The target is a Roadblock/LAMTOR2 domain-containing protein from Chloroflexota.

Target sequence: MDSKQVLTRTKAGRRFMGFMRALNRGSEQDVRGLVENDITDDALNAHSAEVWEAQLQYIRAMSGGLRVVNVIAEDEYRVVVLMQAHDNERLHVIDMAVEEDFPHRVAQFIQRLA

Starting binder, a nanobody numbered sequentially along its chain: EVQLQASGGGLVQAGGSLRLSCAASGSIFRILNMAWYRQSPGKERELVAKSDVVTTSYADSVKGRFTISNDAAKNTVDLQMNSLKPEDTAVYYCNARVSKSPLKADDYEDVWGQGTQVTVSS

Folding the sequences together gives this model.
């Protein structure tokens, strides 16, 4: 089963695909929209909206966009995905968790170089 | 909070095998990776095996004999130890690198399980 099919099976996987599509477009409006609509209140209490926006813009800028290479771990509310940067082909790991309650907003989004 | 429970130690003859297991509980979604360390009397704790998301790494002294396996969905890490030698005698510790931030990878802490004794007799 390819990585795209795996990411359609769970709440976290589906949210991940939508979240990454918007982040890869990368406009200020796209990123602000993610932070305003798709991040849990608890995660925004840990870091302000401005900090979230800055980090997401940084990830987009340093990578030129990220494409899925492989799904390392998949769970109903958490995914760990190996990604490859468009601009320099470096590998990144995205560890994303979503809340269990609808609408399953992002509770964790941690990027690191692999 | 994240808590680690290690098990599987014991006494074994040289050439034998043991399997250590470490289970994580609590806020397990914050676990970034897991590893096994060991400490022999009079020595510093040393890395034995680490299961990073994309790679595994081993101390040179155990390469080819030990295998780490990680189940990220269940948040367990096992260490299969084959061809054991007396110098493998140590207290083995499970470790988890735990995120302190939902966003920043470099904001983390190490969490440790209780040690489990492995004794290899000649």
């Amino acid at each position: 089963m390819d990585s795209k099919q795996v990411l359609t099976r769970t709440k976290a996987g589906r949210r991940f695909m939508g979240f990454m599509r918007a982040l890869n477009r990368g406009s200020e409006q796209d990123v602000r929209g993610l932070v305003e609509n798709d991040i849990t209140d608890d995660a925004l209490n840990a870091h302000s909206a401005e900090v979230w926006e800055a980090q997401l813009q940084y990830i987009r800028a340093m990578s030129g966009g990220l494409r899925v290479v492989n799904v390392i771990a998949e769970d109903e509310y958490r995914v760990v995905v190996l990604m490859q940067a468009h601009d320099n082909e470096r590998l990144h790991v995205i560890d994303m968790a979503v809340e269990e309650d609808f609408p399953h907003r992002v509770a964790q989004f941690i990027q690191r170089l692999a | 909070e994240v808590q680690l429970q290690a098990s599987g130690g014991g006494l074994v003859q040289a050439g034998g095998s043991l399997r250590l297991s470490c289970a994580a509980s609590g806020s397990i979604f914050r676990i970034l990776n897991m590893a096994w360390y060991r400490q022999s009397p009079g020595k510093e704790r040393e890395l034995v095996a680490k299961s990073d998301v994309v790679t595994t790494s081993y101390a040179d002294s155990v390469k080819g004999r030990f295998t780490i396996s990680n189940d990220a969905a269940k948040n367990t890490v096992d260490l299969q130890m084959n061809s054991l030698k007396p110098e493998d005698t140590a207290v083995y510790y499970c470790n988890a690198r735990v995120s302190k931030s939902p966003l920043k990878a470099d904001d983390y802490e190490d969490v440790w399980g209780q040690g489990t004794q492995v004794t290899v007799s000649s």

All structures and effects on binding described here are a model's predictions, presumably reasonable but not measured.

## Variant 1: L103W

L103, in the binder's CDR3, packs against target residues H47, V51, W52 and Q55. Replacing it with tryptophan is expected to reduce affinity sharply. The variant has no reliable predicted pose, so its contacts cannot be read. The indole ring is probably too large for the space that leucine fills.

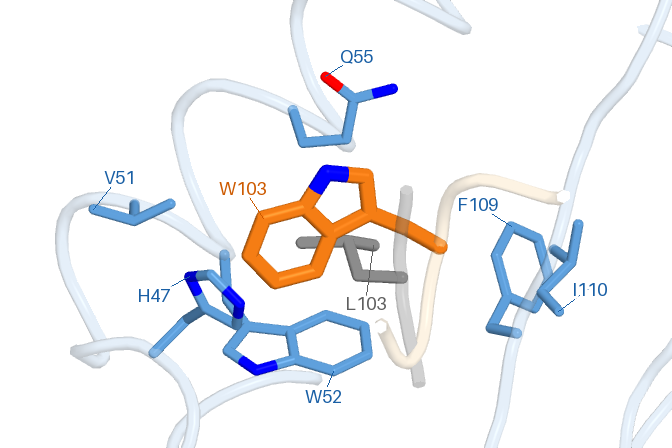
L103W near target H47, V51, W52 and Q55, with the old side chain in gray, the new one in orange and the target's residues in blue. Dashes in these pictures mark polar contacts in a single prediction; some don't hold up in repeat predictions, and the text doesn't count them.

## Variant 2: L103F

Phenylalanine, a smaller aromatic, takes the place of the same leucine against target H47, V51, W52 and Q55. This variant is expected to be a much weaker binder than the starting design. Again the model cannot place it with confidence. Phenylalanine is hydrophobic like leucine, which suggests that the trouble lies in its size or its flat, rigid shape.

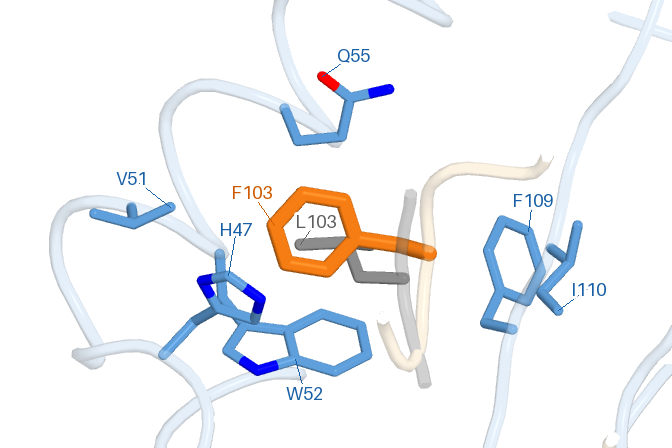
L103F beside target H47, V51, W52 and Q55.

## Variant 3: F29Y/S99A

In the binder's CDR1, F29 makes a backbone hydrogen bond to target Q108, while S99 in CDR3 only grazes target Q108 and I110. Together the substitutions are expected to enhance affinity, and this variant becomes the best design so far.

Y29 keeps the bond to Q108, adds a backbone hydrogen bond to target R78 and packs against target A97. A99 makes as little contact as the serine did. Elsewhere, binder I28 loses its backbone bond to R78, and binder V54 loses contact with target L82. A better seating of CDR1 could explain the gain, but neither substitution can be credited alone.

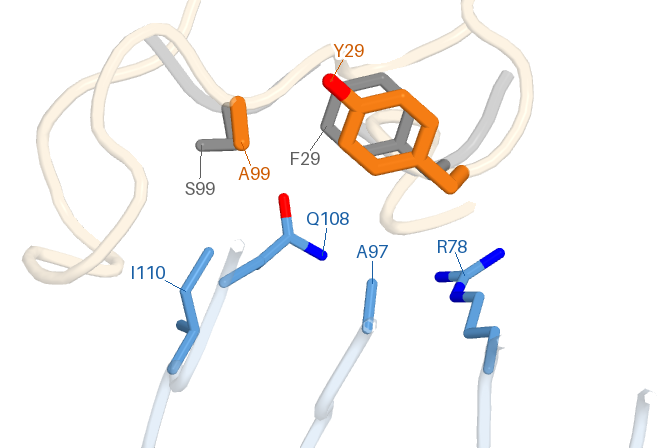
F29Y/S99A with target R78, A97, Q108 and I110.

## Variant 4: L103V

On the F29Y/S99A background, valine shortens binder L103, which lies against target H47, V51, W52 and Q55. The result is inferior by the score. V103 still reaches W52 and Q55 but loses H47 and V51, although binder S101 now packs against H47. Valine seems to keep the right chemistry while leaving part of the site unfilled.

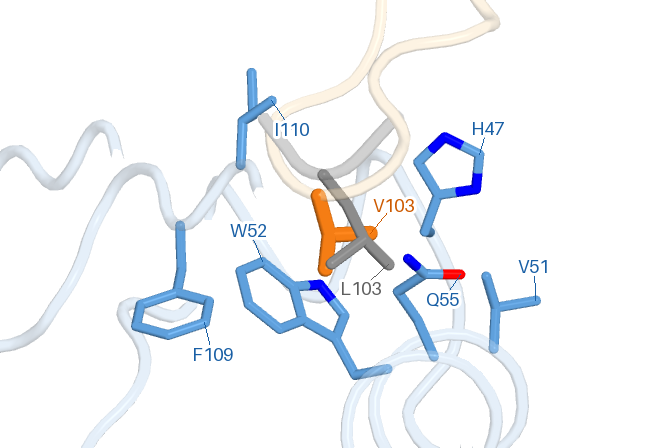
L103V beside target H47, V51, W52 and Q55.

## Variant 5: I28N/Y29R

Binder I28 has only marginal contact with target R78. Its neighbor Y29 bonds through its backbone to target R78 and Q108 and packs against A97. Making both positions polar is expected to leave affinity about the same, and the pair is not carried forward.

N28 remains peripheral, and R29 keeps both backbone bonds while packing against R78 instead of A97. Binder R30 gains a hydrogen bond to target Q108, binder L32 a backbone bond to target R112, and binder P102 a contact with Q108. Binder I31 loses its backbone bond to R78. The loop appears to exchange contacts with no net benefit.

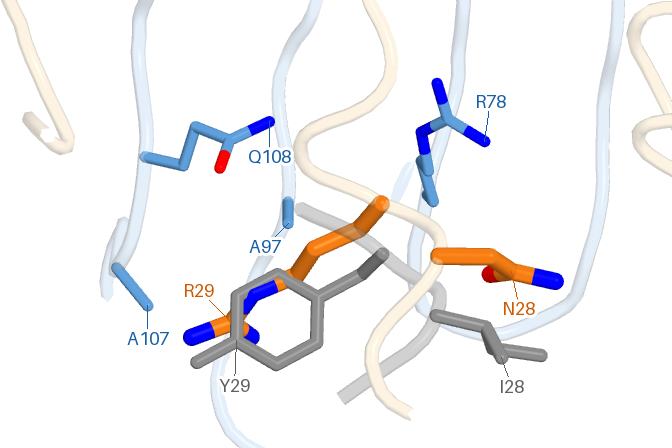
I28N/Y29R with target R78, A97, A107 and Q108.

## Variant 6: Y29S

Serine removes the ring of binder Y29, the residue that packs on target A97 and makes backbone bonds to R78 and Q108. By the score, this variant is level with the best design so far, which retains Y29. S29 keeps both backbone bonds without the A97 contact, and binder L32 gains a backbone bond to target R112. Position 29 probably contributes mainly through its backbone, which would explain why such different side chains are tolerated.

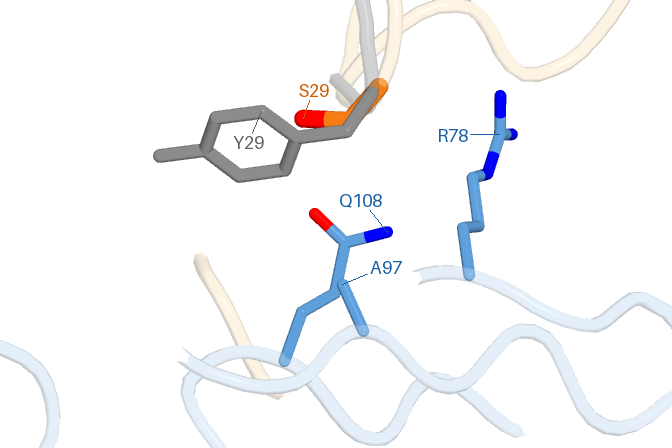
Y29S near target R78, A97 and Q108.

## Variant 7: I31V/A105S

I31, in the binder's CDR1, makes a backbone hydrogen bond to target R78, and A105 in CDR3 lightly brushes target I110, Q111 and R112. Little change in affinity is expected from the pair, and neither is kept. V31 preserves the bond, S105 stays just as loosely engaged, and binder I28 regains its backbone bond to R78. Both substitutions are modest in size and apparently disturb little.

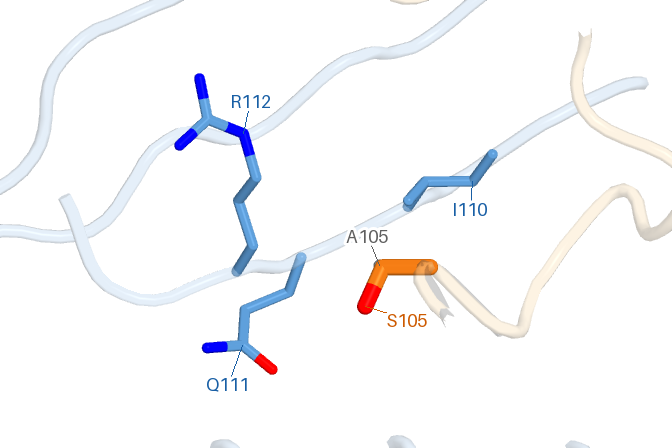
A105S beside target I110, Q111 and R112.

## Variant 8: L103F

Phenylalanine replaces binder L103 again, this time with F29Y/S99A present and the leucine still against target H47, V51, W52 and Q55. The variant is far inferior by the score. Here a pose is available, and F103 touches the same target residues as leucine, so the contacts do not explain the loss. The ring may reach the right neighbors yet fit poorly among them.

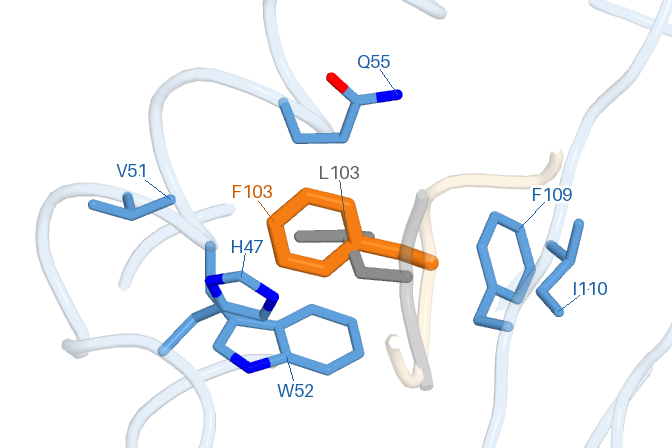
L103F among target H47, V51, W52 and Q55.

## Variant 9: A105V

Binder A105, only just in touch with target I110, Q111 and R112, becomes the larger, branched valine. This is expected to reduce affinity, even though V105 now packs against I110 and R112. The light contact made by alanine may reflect a narrow gap, where added bulk crowds the loop against the target.

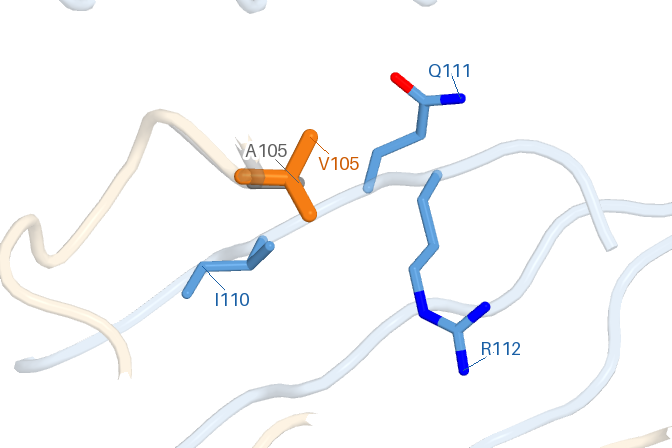
A105V beside target I110, Q111 and R112.

## Variant 10: D52Y/L103S

D52, in the binder's CDR2, forms a salt bridge with target R112, and binder L103 packs against target H47, V51, W52 and Q55. With both replaced, the variant is expected to be a much weaker binder, and no dependable pose emerges. Tyrosine cannot form the salt bridge, and serine offers almost no hydrophobic surface. The other results at position 103 make L103S a plausible cause, but the two effects cannot be separated.

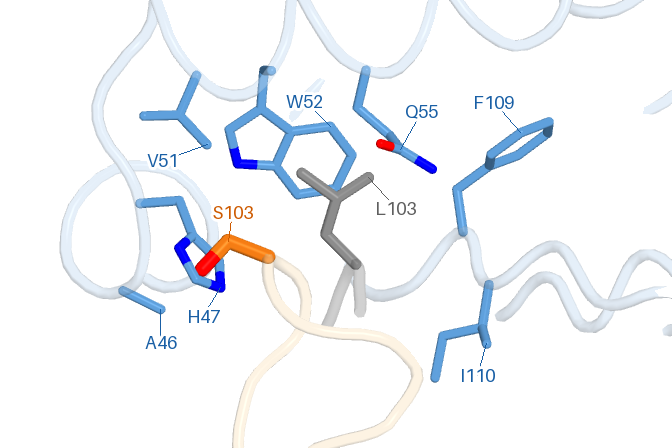
L103S, laid onto the earlier design's pose, near target H47, V51, W52 and Q55.

## Variant 11: L103D

Aspartate puts a negative charge where binder L103 meets target H47, V51, W52 and Q55. A large drop in affinity is expected, and the modelled complex is too uncertain to interpret. Aspartate branches much as leucine does, but burying a carboxylate beside valine and tryptophan is likely to be costly. The site seems to require both the shape and the nonpolar character of leucine.

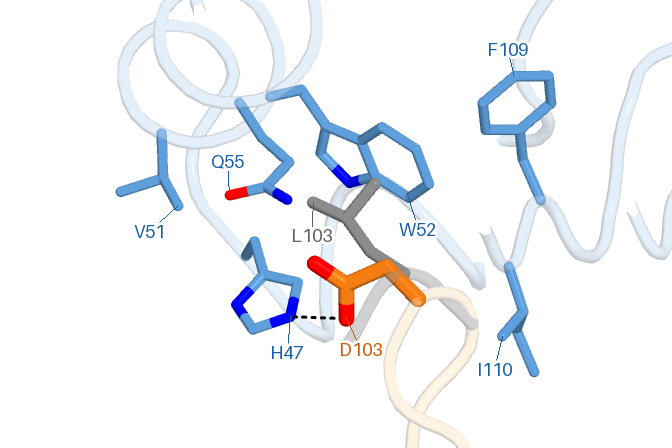
L103D beside target H47, V51, W52 and Q55.

## Variant 12: P102A

P102, in the binder's CDR3, packs against target A43, A46, H47 and W52 and makes a backbone-to-backbone hydrogen bond with target F109. The alanine variant is far inferior by the score and yields no trustworthy pose. The proline ring probably does two jobs that alanine cannot: filling this patch and holding the loop in a shape that presents its backbone to F109.

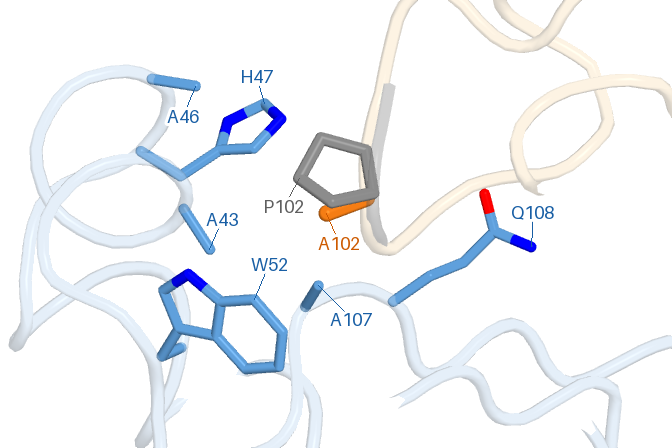
P102A near target A43, A46, H47 and W52.

## Variant 13: K104H

Binder K104 lies against target H47. With histidine in its place, the variant is expected to bind about as well as the best design so far, and lysine stays. H104 keeps the H47 contact and also reaches target Q55. Neither the full positive charge of lysine nor the additional contact seems to matter much here.

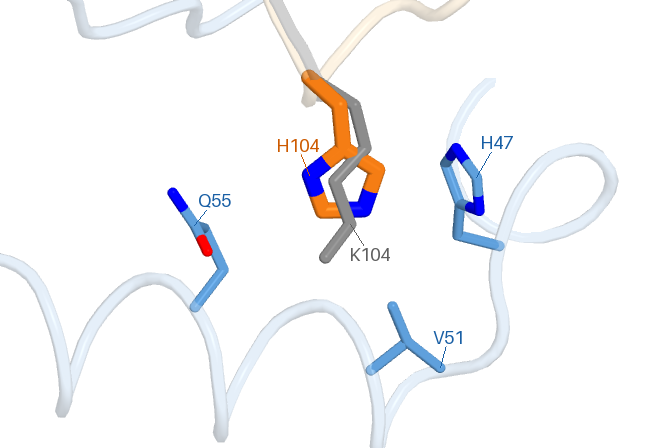
K104H with target H47, V51 and Q55.

## Variant 14: A99W

Binder A99 makes only glancing contact with target Q108 and I110. Tryptophan at this position is expected to reduce affinity greatly. W99 does pack against target Q108, I110 and R112, but making room for it may displace CDR3 from its preferred position. As with A105V, more contact does not bring a better prediction.

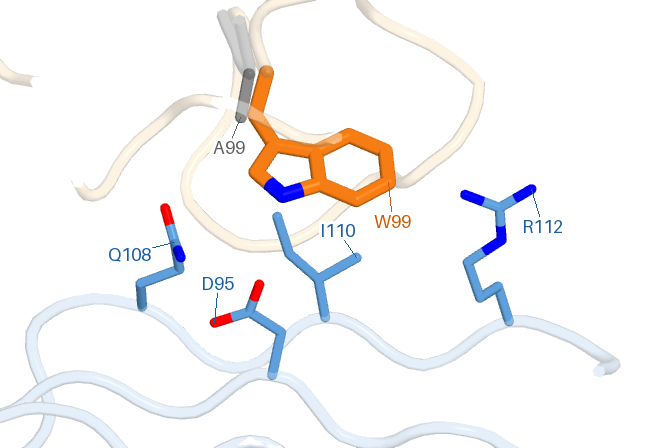
A99W beside target D95, Q108, I110 and R112.

## Variant 15: R30S

R30, in the binder's CDR1, scarcely reaches target Q108. The serine variant is expected to be a much stronger binder and becomes the best design so far, now carrying F29Y/R30S/S99A.

S30 hydrogen-bonds to target D95 and Q108, and its backbone makes a further bond to Q108. Binder Y29 and I31 give up their backbone bonds to target R78, which now bonds to the backbone of the binder's framework residue A72. Binder P102 also gains contact with Q108. Arginine might seem the natural partner for D95, but it forms no salt bridge there. The short serine probably lets CDR1 settle close enough to bond directly with the target's strands.

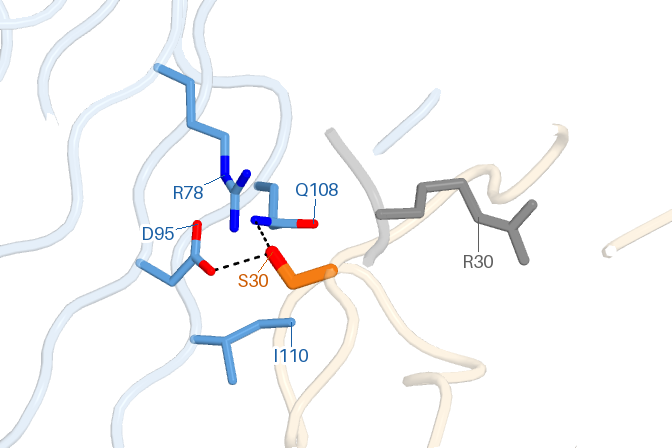
R30S with target R78, D95, Q108 and I110.

## Variant 16: Y29F/P102R

With S30 in place, binder Y29 only skims target A46 and Q108. Binder P102 packs against target A43, A46, H47, W52 and Q108 and bonds to the backbone of F109. The double substitution is far inferior by the score.

F29 packs against target R78. R102 keeps the F109 bond and the A43 contact, reaches target D42 and bonds to the backbone of target A107, but loses the rest of proline's packing. Binder S30 also loses its bond to D95, binder A72 its bond to R78, and binder L103 its contact with H47. Given the earlier tolerance at position 29 and the result for P102A, P102R is the likelier cause, though it is not tested alone.

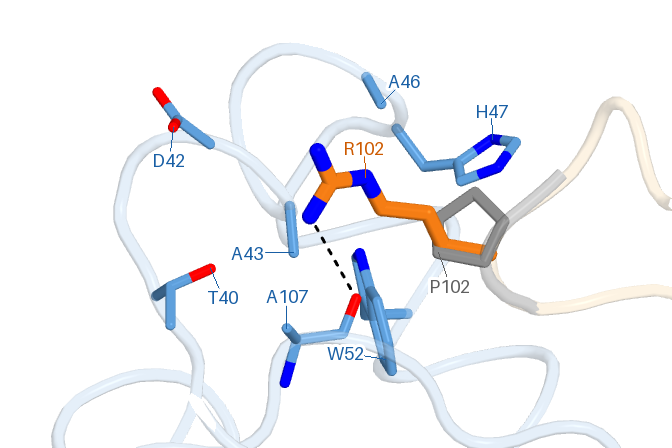
P102R near target D42, A43, A46, H47, W52 and A107.

## Variant 17: A105F

Phenylalanine replaces binder A105, which sits at the edge of contact with target I110, Q111 and R112. The substitution is expected to reduce affinity severely, and the binder can no longer be placed with confidence. This fits a size limit: serine is tolerated alongside I31V, valine is unfavorable, and phenylalanine is much more so.

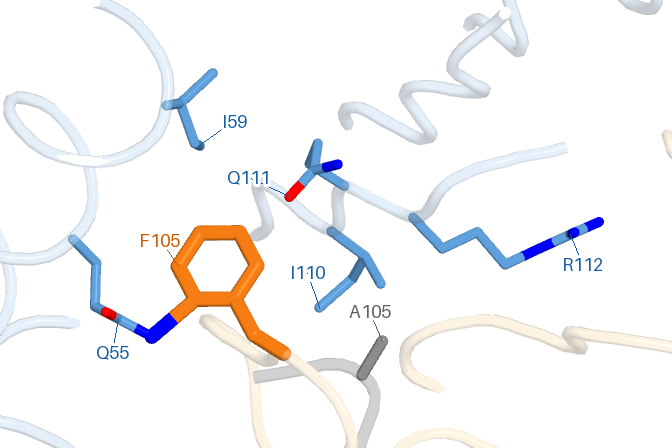
A105F near target Q55, I110, Q111 and R112.

## Variant 18: S101A

S101, in the binder's CDR3, hydrogen-bonds to target H47, and alanine removes just its hydroxyl. The variant is expected to be a far weaker binder, with no convincing pose. Since alanine adds no bulk, the missing hydrogen bond is the likely reason. That bond may help align the loop with H47, which binder residues 102 to 104 also touch.

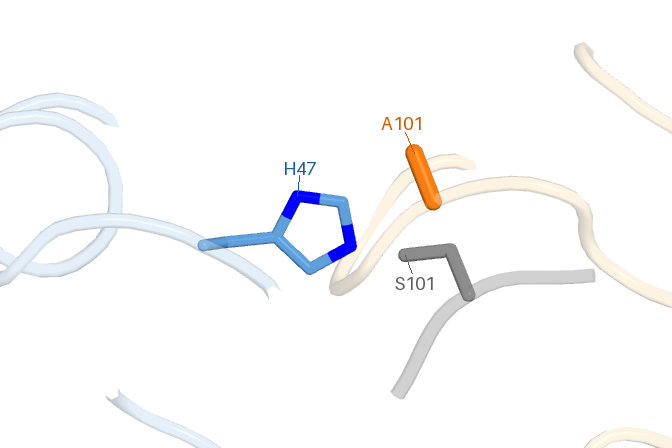
S101A beside target H47.

## What the predictions favor

The best design overall is variant 15, which carries F29Y/R30S/S99A. It has a confidently modelled interface and is expected to be a much stronger binder than the starting design.

Final sequence: EVQLQASGGGLVQAGGSLRLSCAASGSIYSILNMAWYRQSPGKERELVAKSDVVTTSYADSVKGRFTISNDAAKNTVDLQMNSLKPEDTAVYYCNARVAKSPLKADDYEDVWGQGTQVTVSS

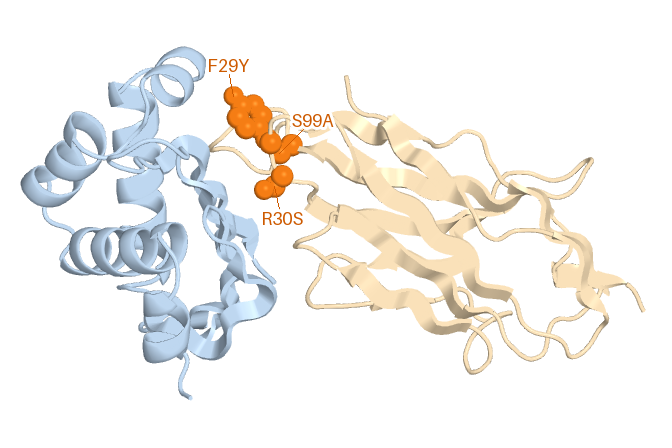
The whole final complex, with the target in pale blue, the binder in pale orange and the side chains that differ from the start as orange spheres.

The predictions favor a closely fitted CDR3 against the target's helical patch around H47 and W52. Binder position 101 needs serine's hydroxyl for H47. Position 102 favors proline, which packs against the patch and bonds to the backbone of target F109. Position 103 favors leucine over every aromatic, shorter or charged replacement tried, while position 104 accepts lysine or histidine.

On the target's strands, the predictions favor a small hydrogen-bonding residue at binder position 30, where serine engages D95 and Q108 and gives the largest predicted gain from a single substitution. Binder positions 28, 29 and 31 look permissive, although that evidence precedes R30S. Supporting contacts run from binder L32, V53, V54 and A72 to target R112, I72, A114 and R78, respectively. These binder positions are not varied, so their preferences remain open.

Binder positions 99 and 105, facing the target strand around I110, are best kept as small as alanine or serine. The predictions argue against adding bulk there, even when it creates contacts, and against disturbing the binder's S101, P102 and L103.